# Fitting a nanobody to an Xre-type transcriptional regulator

A surface that mixes charged and oily side chains poses a chemical problem: a binder must cover the hydrocarbon while leaving the charges access to water or a polar partner. This site, on an Xre-type transcriptional regulator from the Rhizobium/Agrobacterium group, was such a surface, mostly helical and rich in lysine and arginine. All structures and outcomes here were computed, and none was tested experimentally.

Target sequence: MSRVKDDPSGNAVDVSTLKALSFQERLAIGLRRLKAERGLSNKDLAEQLGVSEAYMSQVTRAMRDVKLSTLDKMQREWNVIIEDLLRVTEDDLSRIEALKAHRGKKKAPETTS

Starting nanobody: QVKLQESGGGLVQPGESLTLSCAVSVRLFGLIILGWYRQAPGKQREMVASIFSNGYANYLDSVKGRFTVSRDNTKNTVKLQMNSLKPEDTAIYYCNALIFTDDGLESYWGQGTQVTVSS

The two are predicted to dock like this:
Amino acid sequence: MSRVKDDPSGNAVDVSTLKALSFQERLAIGLRRLKAERGLSNKDLAEQLGVSEAYMSQVTRAMRDVKLSTLDKMQREWNVIIEDLLRVTEDDLSRIEALKAHRGKKKAPETTS
Amino acid sequence: QVKLQESGGGLVQPGESLTLSCAVSVRLFGLIILGWYRQAPGKQREMVASIFSNGYANYLDSVKGRFTVSRDNTKNTVKLQMNSLKPEDTAIYYCNALIFTDDGLESYWGQGTQVTVSS
Repeated sequence: MSRVKDDPSGNAVDVSTLKALSFQERLAIGLRRLKAERGLSNKDLAEQLGVSEAYMSQVTRAMRDVKLSTLDKMQREWNVIIEDLLRVTEDDLSRIEALKAHRGKKKAPETTS
Repeated sequence: QVKLQESGGGLVQPGESLTLSCAVSVRLFGLIILGWYRQAPGKQREMVASIFSNGYANYLDSVKGRFTVSRDNTKNTVKLQMNSLKPEDTAIYYCNALIFTDDGLESYWGQGTQVTVSS
């Protein structure tokens, strides 16, 4: 099978992948980055936003459709640029592709005699 | 706790069809991508089809036009309709789910189901 040519953008992601990711999913991806960068838990983010930890967990797991006004609040209370939070980065894409490709190489499950 | 259970494999003749189904037992998790992979003896595992939550699907070139992946987001199931089967399609087929957890995106696999197309 011939290999699909690499995405020429070198920026975030190609258009097809971006259209395939819902905004809830993009937000969940961005929240993982934010939590890692700041060493924060769902509890910490929930307290800063004035929501329950359960609500924050649902958002983190892409199970909640947040309002636009909630995005405004996130930008203010977490001191983030919401466009950056929602942007799927090349590193995010690489992680997704690695999980889909399952390492790829000589990881054969069968054994020889 | 996440469990994946494949069904629908079997032995068929060339040109016949099979439908694989996978039930993903999740609680309170978002399923970003569901997919089907296959591995023939002595070969690397390869992606056959994958499908995002919005229905956007990707296929291995050699199965395009013959295989169709679909998902039911309310039942958390993914299906692979395999038409015009060829001996080259013989493999163990695995279901895969990429799931949003509180710790980030994680990948889970089923145990696999055998598809054999007689030569």

Numbering runs sequentially along each chain, without an antibody scheme. Each variant was compared with its parent, the best design up to that point.

## L28G/F29Y

The L28G/F29Y variant ranked higher and became the parent. In the binder's CDR1 loop, Leu28 and Phe29 had only grazed target Arg61 and Met63. Now the Gly28 backbone hydrogen-bonded to that arginine and Tyr29 rested against it, while binder Glu106 gained a salt bridge to target Lys106. Glycine's flexibility may have let the loop settle closer, though neither change was tested alone.

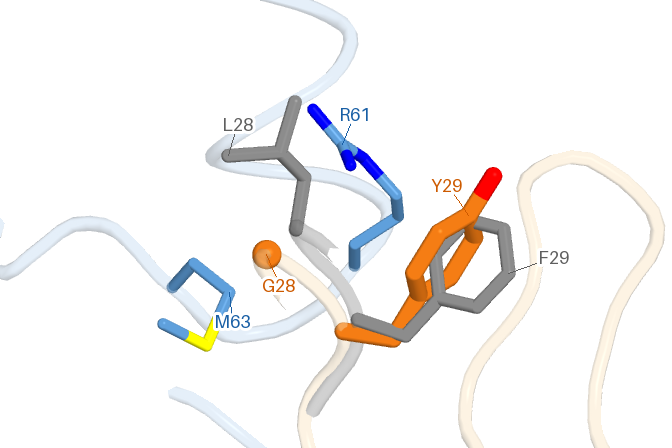
L28G/F29Y beside target Arg61 and Met63, with old side chains in gray, new ones in orange and target residues in blue. Only one of the repeated predictions is pictured each time, with dashes for its possible hydrogen bonds; the discussion ignores those that don't recur across predictions.

## N54V/D102Q

Together, N54V/D102Q was expected to hurt greatly. Binder Asp102, in CDR3, had formed hydrogen bonds with target Lys35, Asn42 and Ser57 and a salt bridge with Arg61. The longer, neutral glutamine kept none of these. Binder Val54 retained contact with target Ala20 and added Ser22, so the broken polar network seemed the likelier cause.

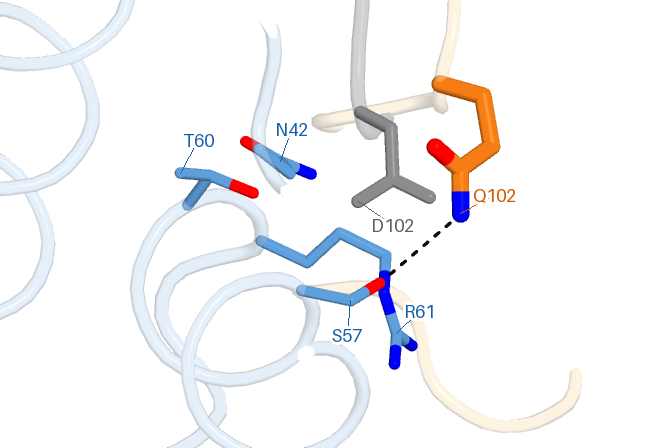
D102Q among target Asn42, Ser57, Thr60 and Arg61.

## I32L

I32L ranked far higher and was carried forward. Binder Ile32 had lain against target Leu21, whereas leucine reached target Glu25 and Ile96. Moving the branch one carbon farther from the backbone probably improved the fit between these two helical residues. The gain came despite the loss of the bonds made by binder Gly28 and Glu106.

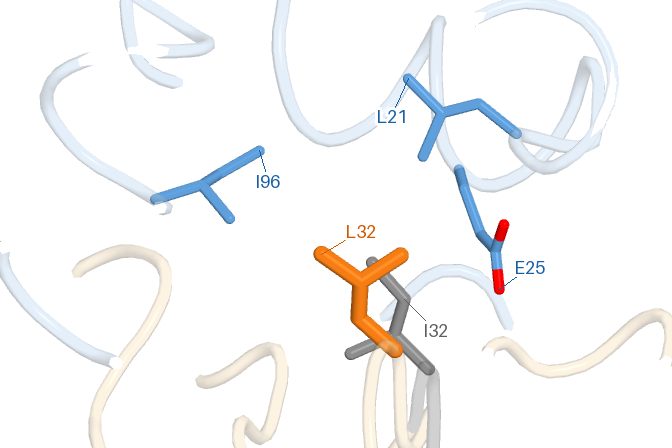
I32L with target Leu21, Glu25 and Ile96.

## T101H/Y108K

With T101H/Y108K in CDR3, the design ranked lower. Binder Thr101 had skimmed target Thr60 and Arg61, and histidine skimmed only Thr60. Binder Tyr108 had lacked a steady partner, and lysine merely brushed target Ser113. The binder shifted and gained polar contacts elsewhere, so the contacts did not explain the decline.

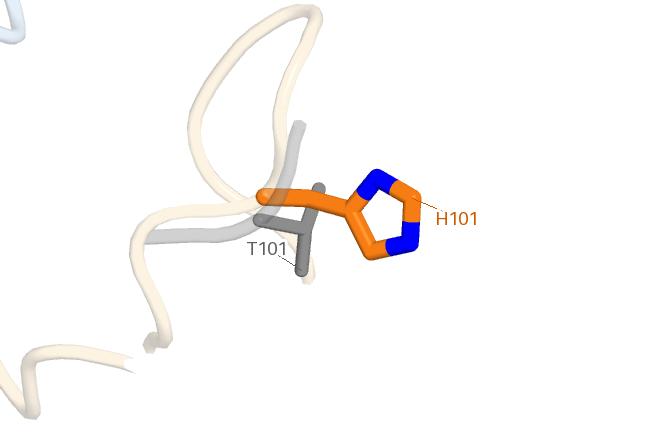
T101H, with no target residue near enough to be drawn.

## G30S/L32I

G30S/L32I ranked far lower than the parent. Binder Gly30 had shared a backbone-to-backbone hydrogen bond with target Arg61, which serine traded for glancing contacts. Binder Ile32 returned to target Leu21 and lost Ile96. Because this reversed a large earlier gain, the serine's own cost was uncertain.

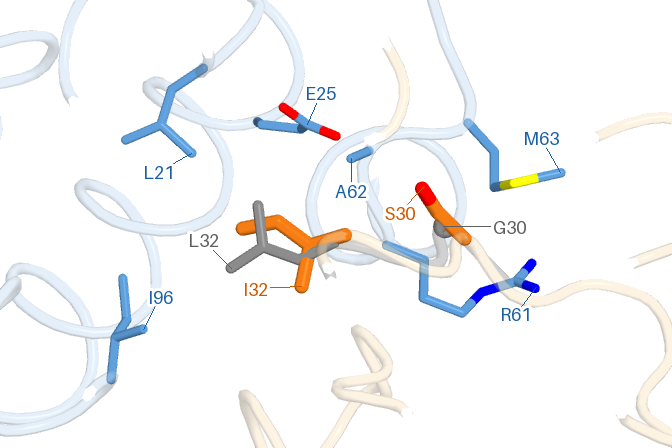
G30S/L32I near target Leu21, Glu25, Arg61 and Ile96.

## F100Y

The single change F100Y was expected to hurt severely. Binder Phe100 had nestled among target Glu25, Ala28, Ile29, Arg61 and Ala62. Tyrosine kept the same neighbors, although binder Leu32 lost touch with target Glu25. The pocket may have lacked room for a hydroxyl, or stripped it of water without offering a hydrogen bond in return.

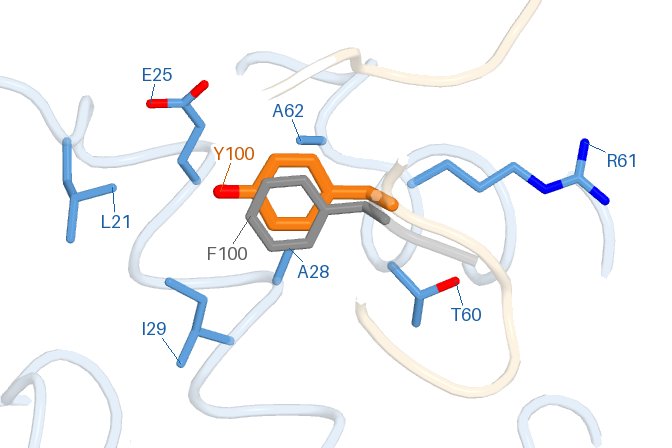
F100Y among target Glu25, Ala28, Ile29, Arg61 and Ala62.

## Y29F/Y56Q

Y29F/Y56Q ranked about level with the parent, which was retained. Either ring at binder position 29 leaned on target Arg61, suggesting that the hydroxyl was dispensable. In CDR2, Gln56 preserved tyrosine's contacts with target Ser16 and Ala20 and added a hydrogen bond to the Ser16 backbone, without evident benefit.

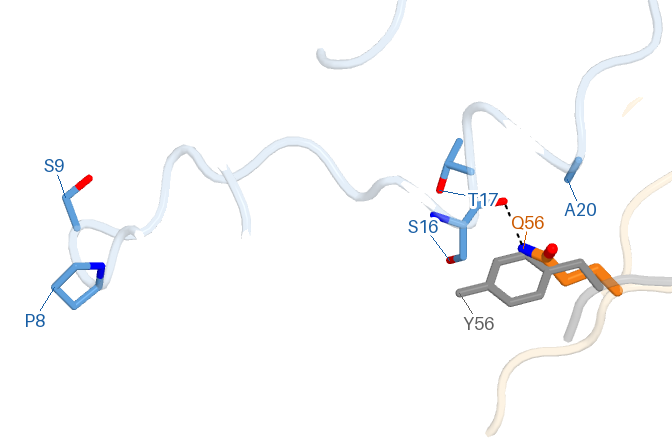
Y56Q beside target Ser16, Thr17 and Ala20.

## Y56T

Y56T was expected to make little difference and was not kept. Binder Thr56 still met target Ala20 but no longer reached Ser16, so the ring's extra coverage apparently contributed little.

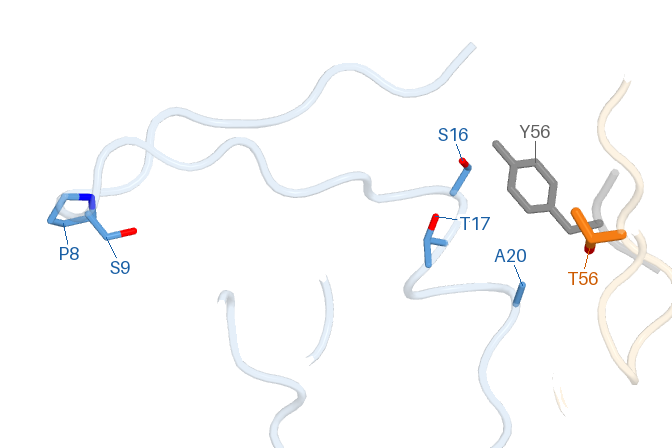
Y56T near target Ser16, Thr17 and Ala20.

## E106Y/S107Y

The CDR3 pair E106Y/S107Y ranked far lower. Binder Glu106 had grazed target Leu99, and its replacement found no stable partner. Binder Tyr107 kept serine's contact with target Leu99 and added Lys100. However, the nanobody moved, separating its Leu32, Leu98 and Trp109 from their packing partners, target Ile96, Leu99 and His102. The added bulk may have displaced a better arrangement.

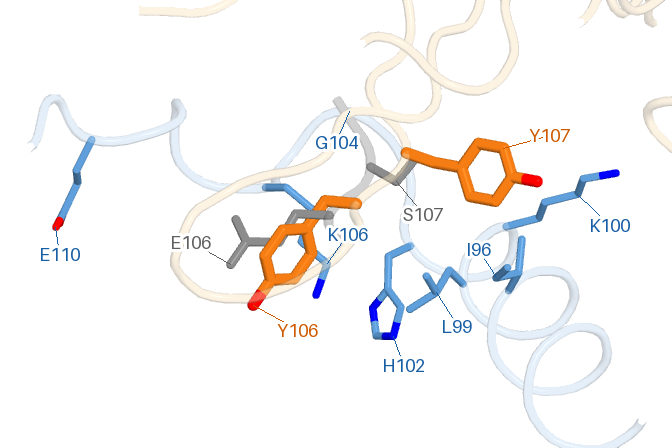
E106Y/S107Y with target Ile96, Leu99, Lys100 and His102.

## G30R

On its own, G30R was expected to hurt badly. Binder Arg30 gained a salt bridge to target Glu25 and a hydrogen bond to the Ala62 backbone. Yet glycine's backbone bond to target Arg61 vanished, and binder Leu32 left target Ile96. A close backbone approach seemed to matter more here than new side-chain bonds.

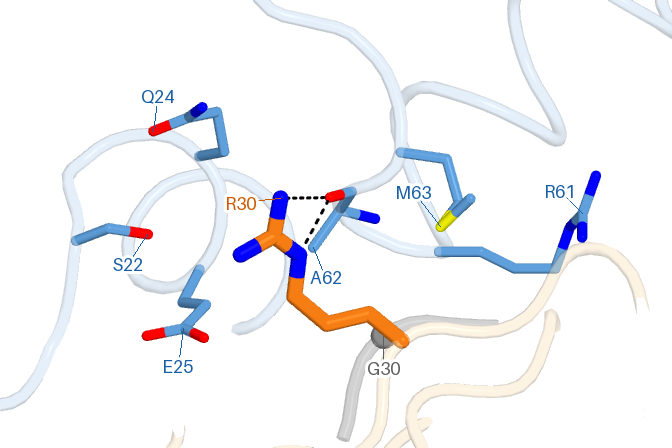
G30R among target Glu25, Arg61, Ala62 and Met63.

## F100Q/D102E

F100Q/D102E ranked far lower. The variant could not be placed reliably on the target, so its contacts were unknown. Glutamine put a polar amide where binder Phe100 had filled a pocket, and glutamate kept the charge of binder Asp102 but lengthened its reach. Either change could have been responsible.

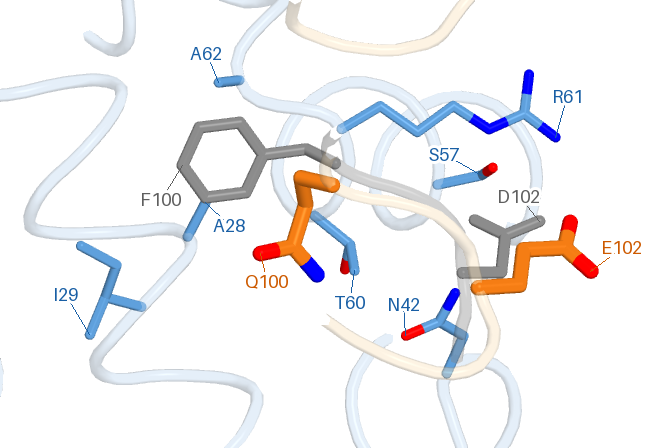
F100Q/D102E laid onto the parent's pose, with target Ala28, Ile29, Asn42, Ser57 and Arg61.

## Y56S

Y56S left the ranking essentially unchanged, and the parent stayed. Binder Ser56 lost contact with target Ser16 and scarcely reached Ala20. As with glutamine and threonine, the outcome suggested that this position carried little of the interface.

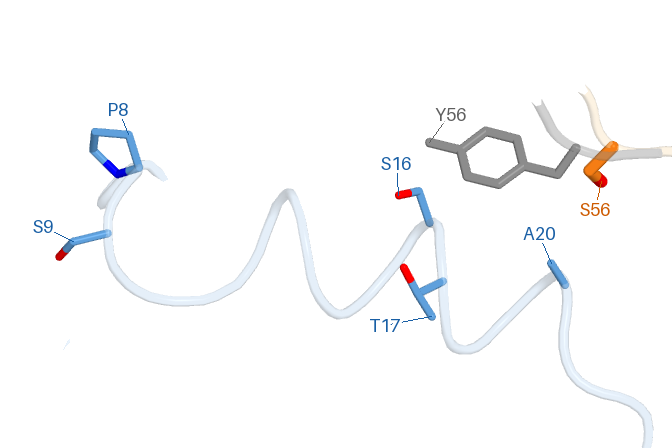
Y56S alongside target Ser16, Thr17 and Ala20.

## Y29F/S107D

Combining Y29F/S107D was expected to hurt. Binder Phe29 still lay against target Arg61, but Asp107 loosened serine's contact with target Leu99. The binder shifted, and its Trp109 stopped packing against target His102. Since Y29F had been tolerated in another pairing, suspicion fell on placing a charge beside an oily leucine.

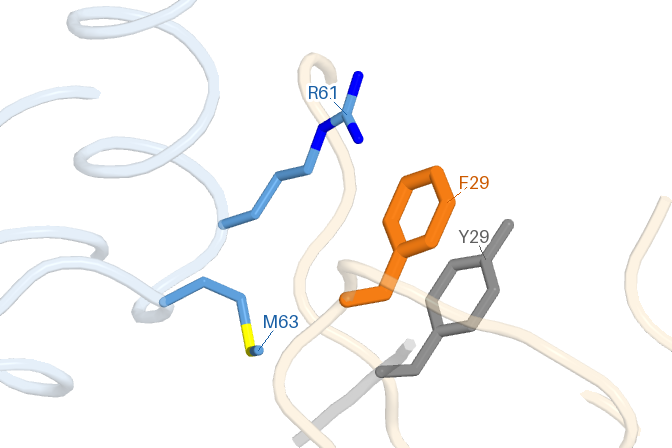
Y29F with target Arg61 and Met63.

## S50Y/F52Y

The CDR2 variant S50Y/F52Y ranked about the same and was not adopted. Binder Tyr50 packed against and hydrogen-bonded to target Lys100, which serine had hardly reached. Binder Tyr52 kept target Ala20 and Leu21 but lost Thr17, and binder Leu105 lost target Ile96. Gains and losses may have canceled.

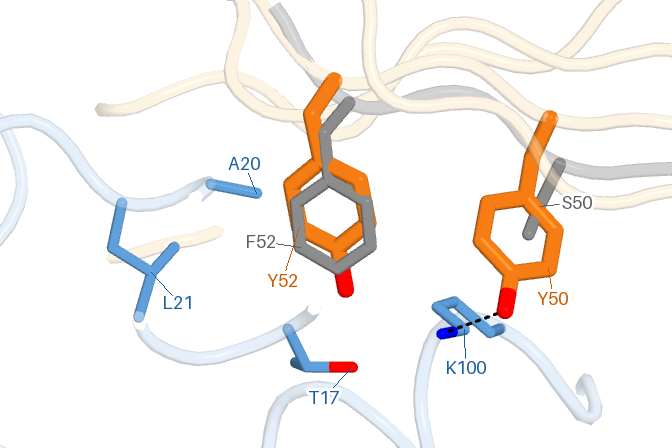
S50Y/F52Y near target Thr17, Ala20, Leu21 and Lys100.

## L105G

L105G ranked far below the parent. Binder Leu105 had rested on target Ile96, and with glycine no trustworthy placement emerged. The preceding variant had lost that contact without a net penalty, so leucine may also have supported the shape of CDR3, which glycine could have loosened.

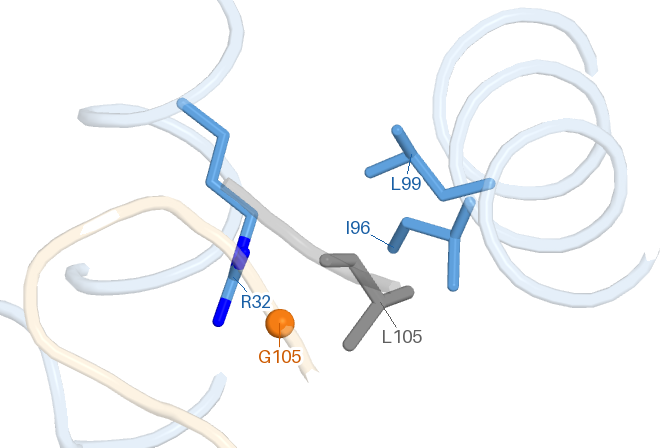
L105G beside target Arg32, Ile96 and Leu99.

## F52L/D102S

F52L/D102S was expected to hurt substantially. Binder Phe52 had covered target Thr17, Ala20 and Leu21, while leucine only brushed the latter two. Binder Ser102 kept hydrogen bonds to target Lys35 and Ser57 but lost the Asn42 bond and the Arg61 salt bridge. Thinner packing and the missing charge could both have contributed.

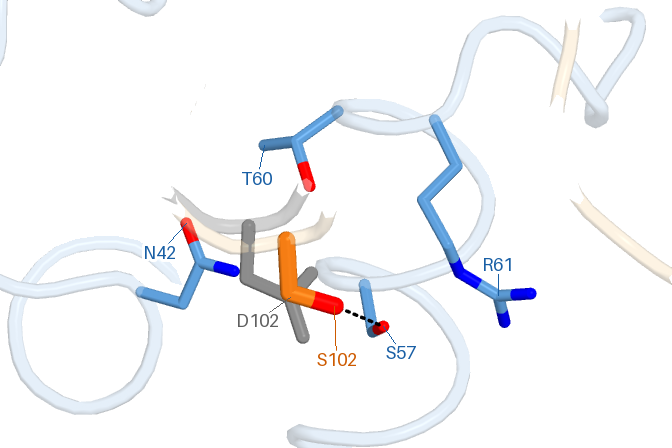
D102S among target Asn42, Ser57, Thr60 and Arg61.

## G30P/L32I

With G30P/L32I, the design ranked far lower, and no dependable arrangement of the complex was found. In the parent, binder Gly30 had bonded to the backbone of target Arg61, and binder Leu32 had met target Glu25 and Ile96. Proline restricts the backbone and lacks an amide hydrogen, so it may have disrupted that bond, but restoring isoleucine was already expected to be costly.

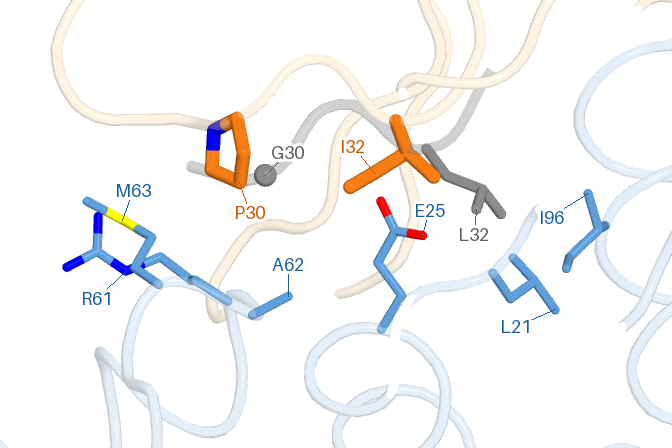
G30P/L32I with target Leu21, Glu25, Arg61 and Ile96.

## L28G/F29Y/I32L and what the target wants

The best design carried L28G/F29Y/I32L. It ranked far higher than the start, and its interface was predicted with confidence.

Final sequence: QVKLQESGGGLVQPGESLTLSCAVSVRGYGLLILGWYRQAPGKQREMVASIFSNGYANYLDSVKGRFTVSRDNTKNTVKLQMNSLKPEDTAIYYCNALIFTDDGLESYWGQGTQVTVSS

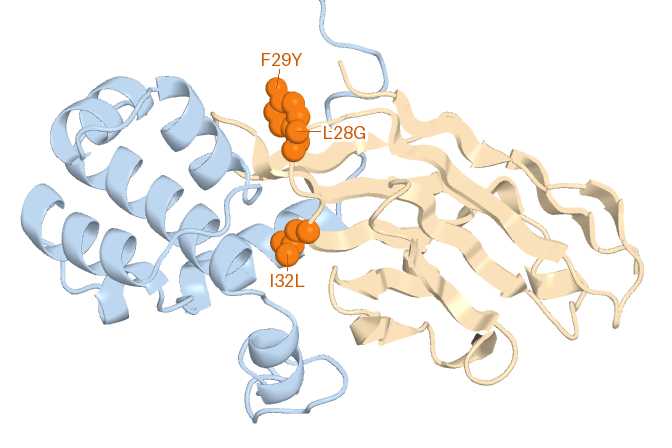
The final complex, with the target in pale blue, the binder in pale orange and side chains that differ from the start as orange spheres.

In the binder's CDR1, the predictions favored leucine at 32 between target Glu25 and Ile96, and glycine at 30 against the backbone of target Arg61. Glycine at 28 and tyrosine at 29 helped as a pair, though phenylalanine also seemed acceptable at 29.

In CDR3, they favored phenylalanine at 100 in the pocket by target Ala28 and Ile29, and leucine at 105. Aspartate at 102 appeared to suit target Asn42, Ser57 and Arg61, and a small neutral residue at 107 to suit target Leu99, although both were changed only in pairs. In CDR2, an aromatic ring at 52 looked preferable on similarly paired evidence, while position 56 tolerated smaller polar residues.

The predictions argued against a side chain at binder position 30, a polar group at 100, glycine at 105, and probably bulk or negative charge at 107. Overall, they favored preserving close fit over adding polar bonds at its expense.